The target was asparaginase from Sulfurospirillum sp.

Target sequence: MGVALIEILITGGTIAKSYDEISGELIFDEEHLKKMILQSRVNFKPKITKLFLKDSLDMDEDDRQMIYEAVNSSSSKKIIILHGTDTMVQTASKLSTITGKRIILTGAMIPYAFKNSDALFNLGSAFGAIGTNESGVFILMNGTTFKWDEVKKDKKLGEFVKKI

Starting minibinder sequence: SREEAIRQARKEIEELGQFPPEELLEFVRRALGREVASFADLEANGTEEEWRLVYRFLRSWRRSL

All structures and all effects on binding were computed predictions rather than measurements.

Note on R56K: predicted binding stayed about where it was. In the binder's fourth helix, R56 had lain against target E25 and formed a salt bridge with it. The lysine still rested on E25, but exchanged the salt bridge for a hydrogen bond to the backbone of target S23. That ion pair therefore seemed replaceable, and the starting design remained the baseline.

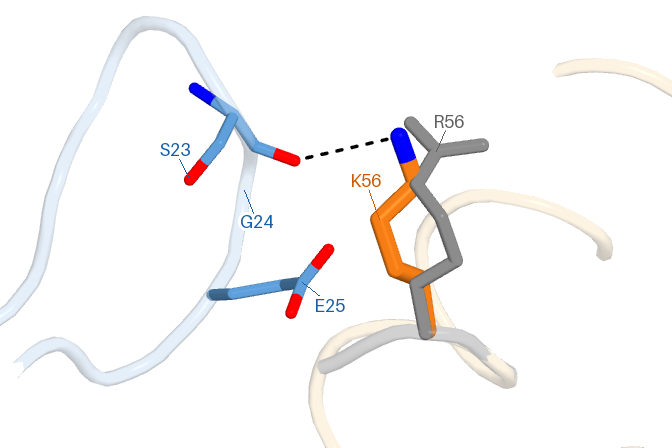
R56K beside target S23, G24 and E25, with the old side chain in gray, the new one in orange and target residues in blue. Throughout, dashed lines are the polar contacts of just the one model drawn; the text follows the consensus of the predictions, so the two can differ.

E23S was evaluated, and this variant was predicted to bind about as strongly as the baseline. E23, in the binder's second helix, had hydrogen-bonded to target N116, whereas the shorter serine made no lasting contact. The bond apparently contributed little, as is common where water can substitute for a polar partner. The change was not kept.

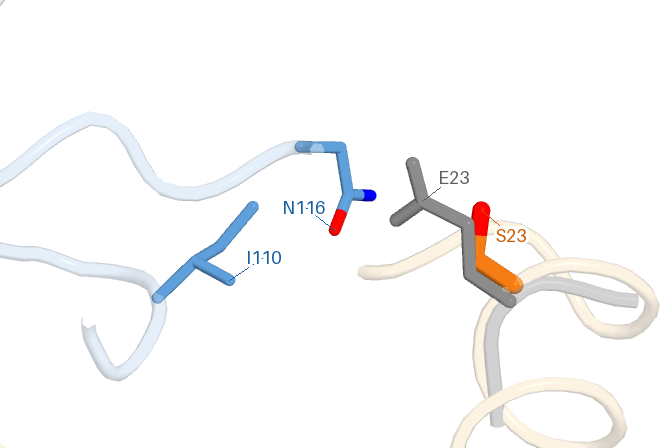
E23S with target I110 and N116.

The likely effect of L53I was that binding became neither stronger nor weaker. Binder L53, in the fourth helix, had only grazed target G24, and isoleucine had no consistent partner at all. Exchanging one aliphatic side chain for another offered no new chemistry, and the baseline stood.

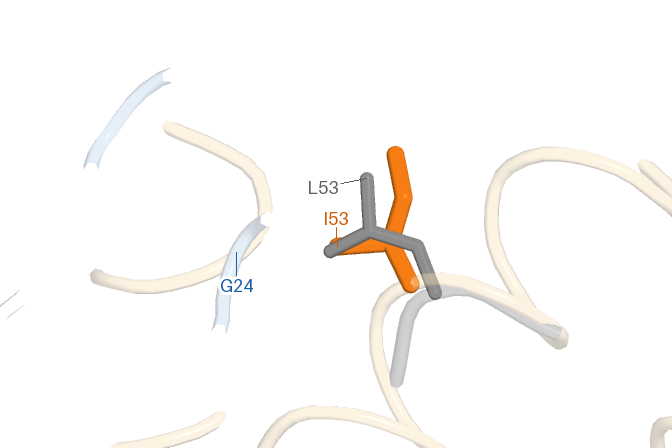
L53I near target G24.

The predicted affinity class for L65Q was improved. The binder's C-terminal leucine had packed against target M109 while its backbone hydrogen-bonded to target S56, T85 and D86. Glutamine retained the backbone bonds to T85 and D86 and added hydrogen bonds to target T14 and the backbone of M109. The S56 bond and the leucine packing went, as did the salt bridges from binder R56 to target E25 and from binder R63 to target D58.

An amide can both donate and accept hydrogen bonds, which probably suited this threonine-lined site better than a hydrocarbon did. The L65Q variant became the baseline.

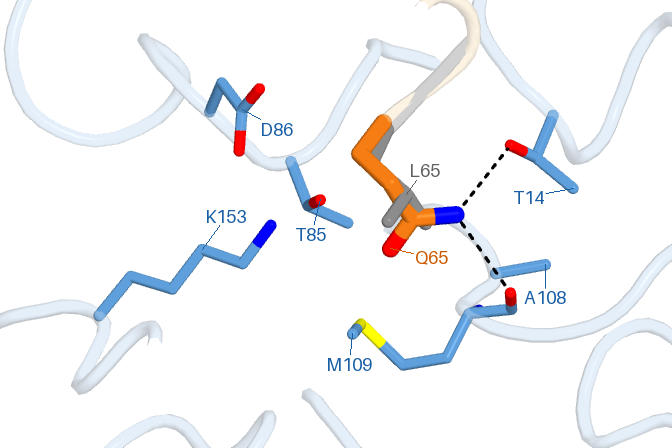
L65Q among target T14, T85, D86 and M109.

Of the two, the baseline and the F57E/S60A variant, the better predicted binder was the baseline, by a wide margin. In the binder's fourth helix, F57 had sat against target Y19, L26 and F114, while S60 had touched target E25 and hydrogen-bonded to the backbone of target L26. The variant could not be placed reliably on the target, so its contacts were unknown.

A carboxylate would be costly to bury among those hydrophobic side chains, and alanine lacks serine's hydroxyl. Either change could have contributed, and both were discarded.

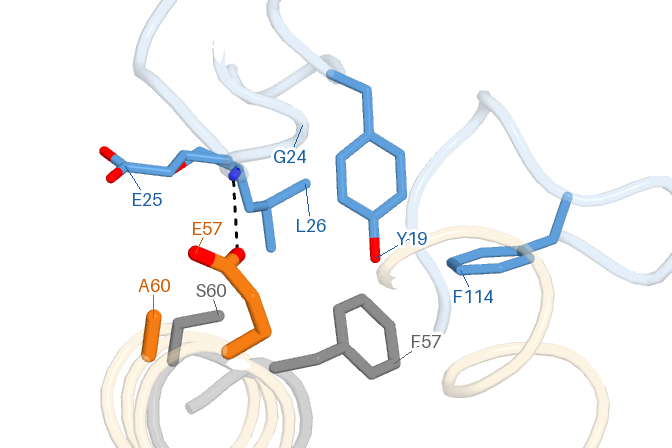
F57E/S60A with target Y19, E25, L26 and F114.

In summary, Q18E moved predicted binding in no clear direction. Q18, in a binder loop, had only brushed target K156 and L157. Glutamate packed against K156 and made a backbone-to-backbone hydrogen bond with it, but no salt bridge appeared despite the opposite charges. The added contacts brought no evident benefit, and Q18 was retained.

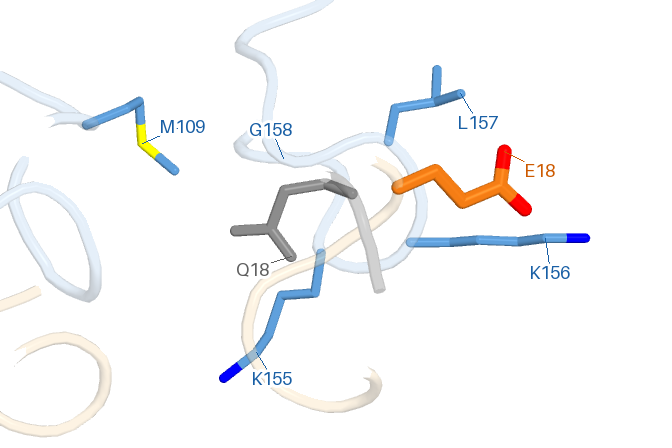
Q18E alongside target K155, K156 and L157.

Note on E23R: predicted binding went down. Glutamate and arginine both rested against target N116. Elsewhere, binder W61 lost its packing with target I110, while binder L53 gained contact with target G24 and binder R63 recovered its salt bridge to target D58.

These mixed shifts did not clearly explain the decline. Since serine had been tolerated here, the added bulk or positive charge was a more plausible cause than removal of the acid. The baseline kept E23.

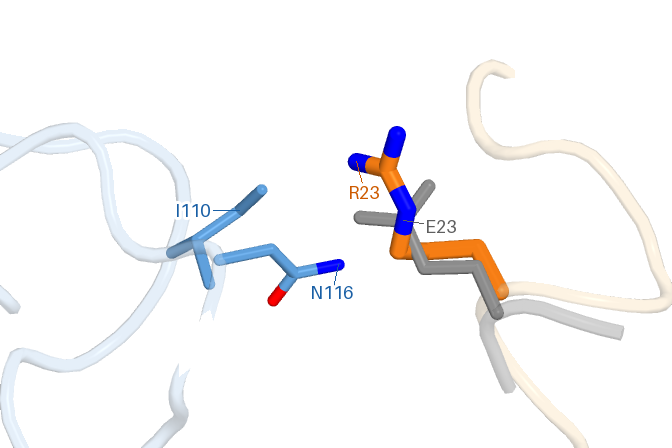
E23R with target I110 and N116.

R63S/S64D was evaluated, and this variant was predicted to bind far more weakly than the baseline. Near the end of the binder's fourth helix, R63 had made only glancing contact with target D55. S64 had been much more involved, hydrogen-bonding to target T14 through both backbone and side chain and packing against target T14 and K17.

No dependable bound arrangement emerged for the variant. Aspartate may have fitted poorly in the serine's close network, and the pair also made the binder more negative near target D55. The two effects could not be separated, and neither change was kept.

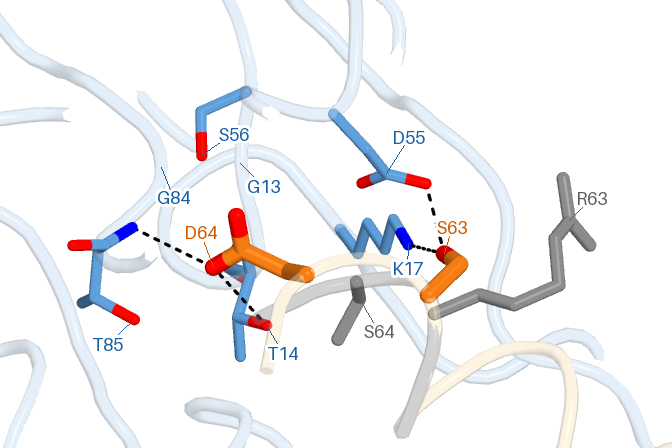
R63S/S64D with target T14, K17, D55 and S56.

The likely effect of A31I was that binding got stronger. A31, in the binder's second helix, had scarcely reached target Y19, whereas isoleucine packed against it. Binder F27 also picked up contact with target N116, and binder R56 with target G24. The larger hydrophobic side chain probably filled space beside the tyrosine ring that a methyl group had left open. A31I joined L65Q in the baseline.

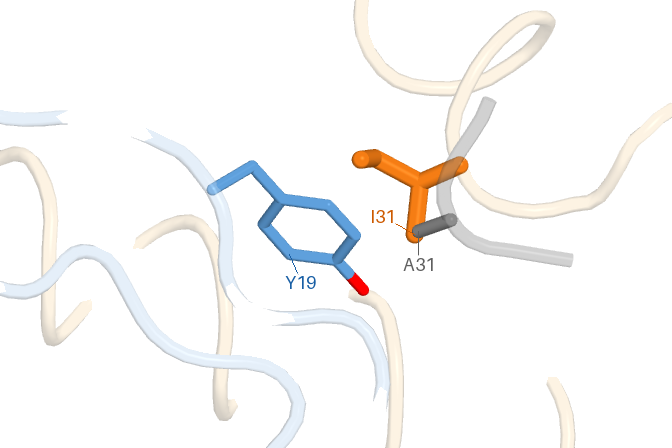
A31I next to target Y19.

The predicted affinity class for R30F/R56Y was severely compromised. Binder R30 had packed against target F114, and binder R56 against target G24 and E25. In the variant, the binder shifted on the target: F30 met target E159, while Y56 hydrogen-bonded to target T14 and leaned on target L26. Binder I31 lost target Y19, and binder F27 lost target I110 and N116.

The new aromatic contacts thus came with the loss of established packing. Rigid rings may have been harder to accommodate than flexible arginines, although neither change was isolated. Both arginines stayed.

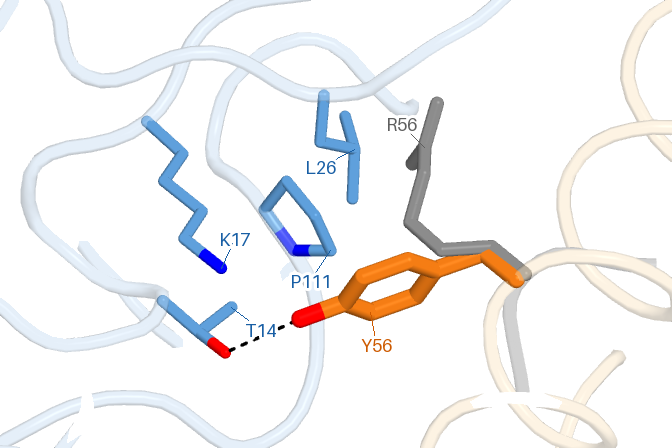
R56Y with target T14, K17, L26 and P111, the old binder laid onto the new pose.

Of the two, the baseline and the F27L/L53R variant, the better predicted binder was the variant. Binder F27 had touched target I110, F114 and N116, and the smaller leucine kept only F114. Binder L53 had been marginally in contact with target Y19 and G24, but arginine hydrogen-bonded to Y19 and engaged target E21 through both a salt bridge and a bond to its backbone. Binder E26 also gained a salt bridge to target K115, and the backbone of binder E23 bonded to target N116, while binder R56 left G24.

Arginine's reach and charge plausibly supplied what leucine and isoleucine could not at position 53. However, F27L might also have helped the second helix settle, so the credit belonged to the pair. Both entered the baseline.

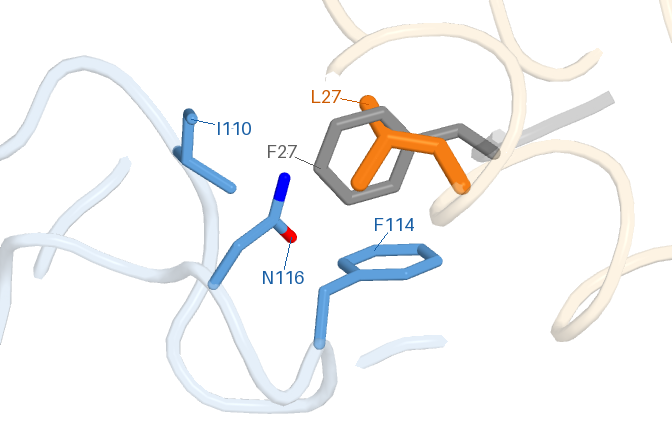
F27L with target I110, F114 and N116.

In summary, Q18E on this newer baseline gave predicted binding no appreciable push either way. Binder Q18 already had the backbone-to-backbone bond to target K156, which glutamate preserved while adding some packing. Binder S64 gained a hydrogen bond to target K17, and binder Q65 lost one to target T14. A main-chain bond needs no particular side chain, which may explain the indifference. The change was left out.

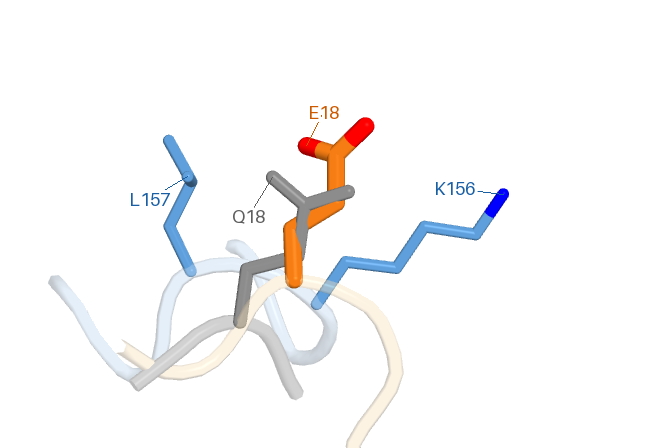
Q18E beside target K156 and L157.

Note on R30A/F57W: predicted binding fell. At binder position 30, alanine kept contact with target F114 but gave up arginine's salt bridge to target E21. At position 57, tryptophan retained target Y19 and F114 but touched target P111 in place of L26. Binder W61 lost P111, binder I31 lost Y19, and binder S64 traded a hydrogen bond to target T14 for one to target K17.

The larger ring may have crowded its neighbours, though the missing salt bridge could also have mattered. The baseline was unchanged.

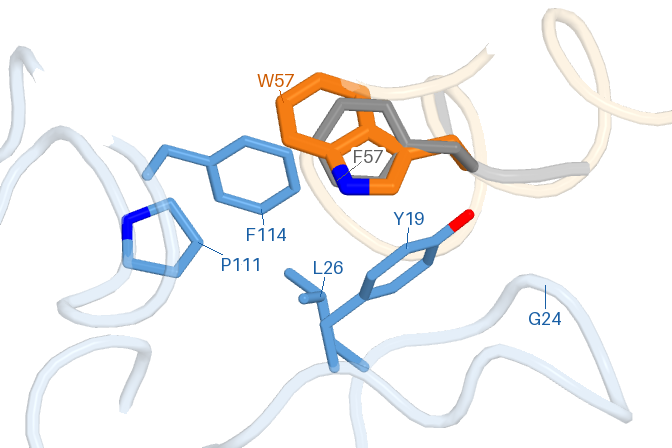
F57W among target Y19, L26, P111 and F114.

F57H was evaluated, and this variant was predicted to bind far more weakly than the baseline. Binder F57 had nestled against target Y19, L26 and F114, and with histidine there was no trustworthy model of the complex. This single change showed how sensitive the position was. Imidazole is aromatic but smaller and more polar than a phenyl ring, so it probably covered the hydrophobic patch poorly. F57 was retained.

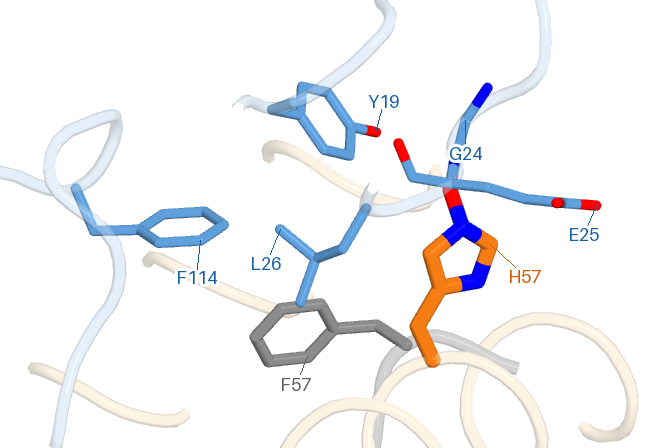
F57H with target Y19, L26 and F114.

The likely effect of E23D was that binding stayed much the same. Both binder residues hydrogen-bonded to target N116 through their own backbone, so shortening the acidic side chain left that contact intact. This agreed with the earlier tolerance of serine, and the baseline kept its glutamate.

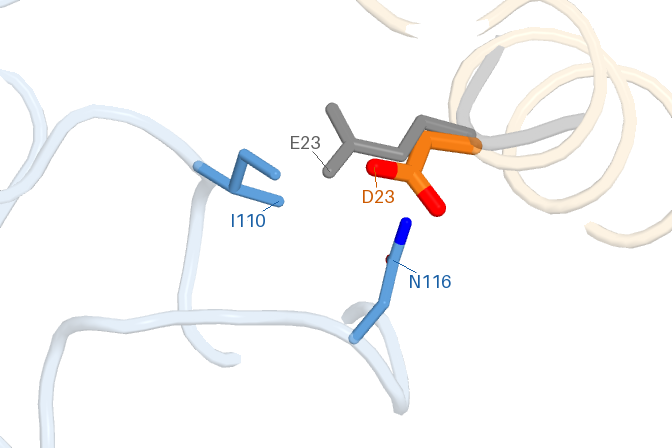
E23D near target I110 and N116.

The predicted affinity class for L16V/E26D was essentially unaltered. L16, in the binder's first helix, had skimmed target K155, and valine likewise only skimmed target K155 and K156. Binder E26 had packed against target K115 and formed a salt bridge with it, but the shorter aspartate held no stable contact. The bond from binder E23 to target N116 and the packing of binder W61 on target P111 also disappeared. These contacts seemed dispensable in this variant, and the pair was not adopted.

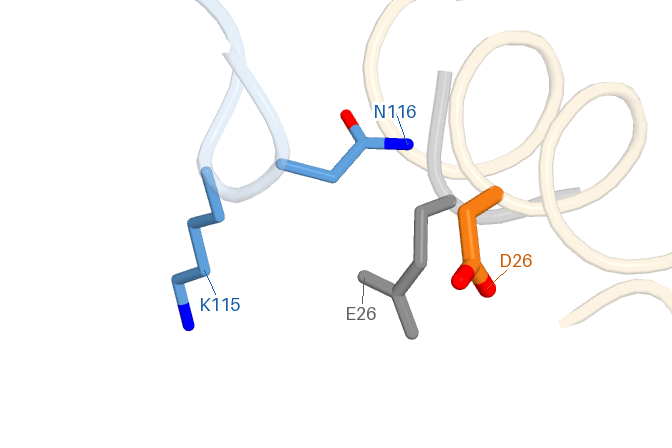
E26D with target K115 and N116.

The best design overall carried F27L/A31I/L53R/L65Q. It was predicted to bind far better than the starting design, with a confidently modelled interface.

Final sequence: SREEAIRQARKEIEELGQFPPEELLELVRRILGREVASFADLEANGTEEEWRRVYRFLRSWRRSQ

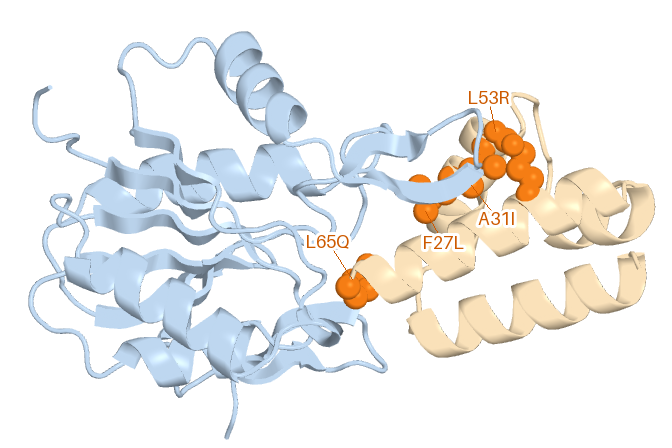
The whole final complex, with the target in pale blue, the binder in pale orange and side chains that differ from the start as orange spheres.

Taken together, the predictions favored a hydrophobic center over target Y19, L26, P111 and F114. It called for phenylalanine at binder position 57 and a substantial nonpolar side chain such as isoleucine at 31. Binder L27 and W61 completed the packing, although W61 was never varied. At the binder's C-terminus, glutamine at 65 was preferred to leucine for the polar site around target T14, T85 and D86, with serines at 60 and 64 supplying further hydrogen bonds. Arginines at binder 30 and 53 complemented target E21, though their support came only from paired changes.

The predictions disfavored histidine at binder 57 and arginine at 23, along with the pairs F57E/S60A, R63S/S64D, R30F/R56Y and R30A/F57W. Conservative changes at binder 16, 18, 23, 26 and 56 made little difference, so a contact gained or lost at those positions was a poor guide to predicted binding.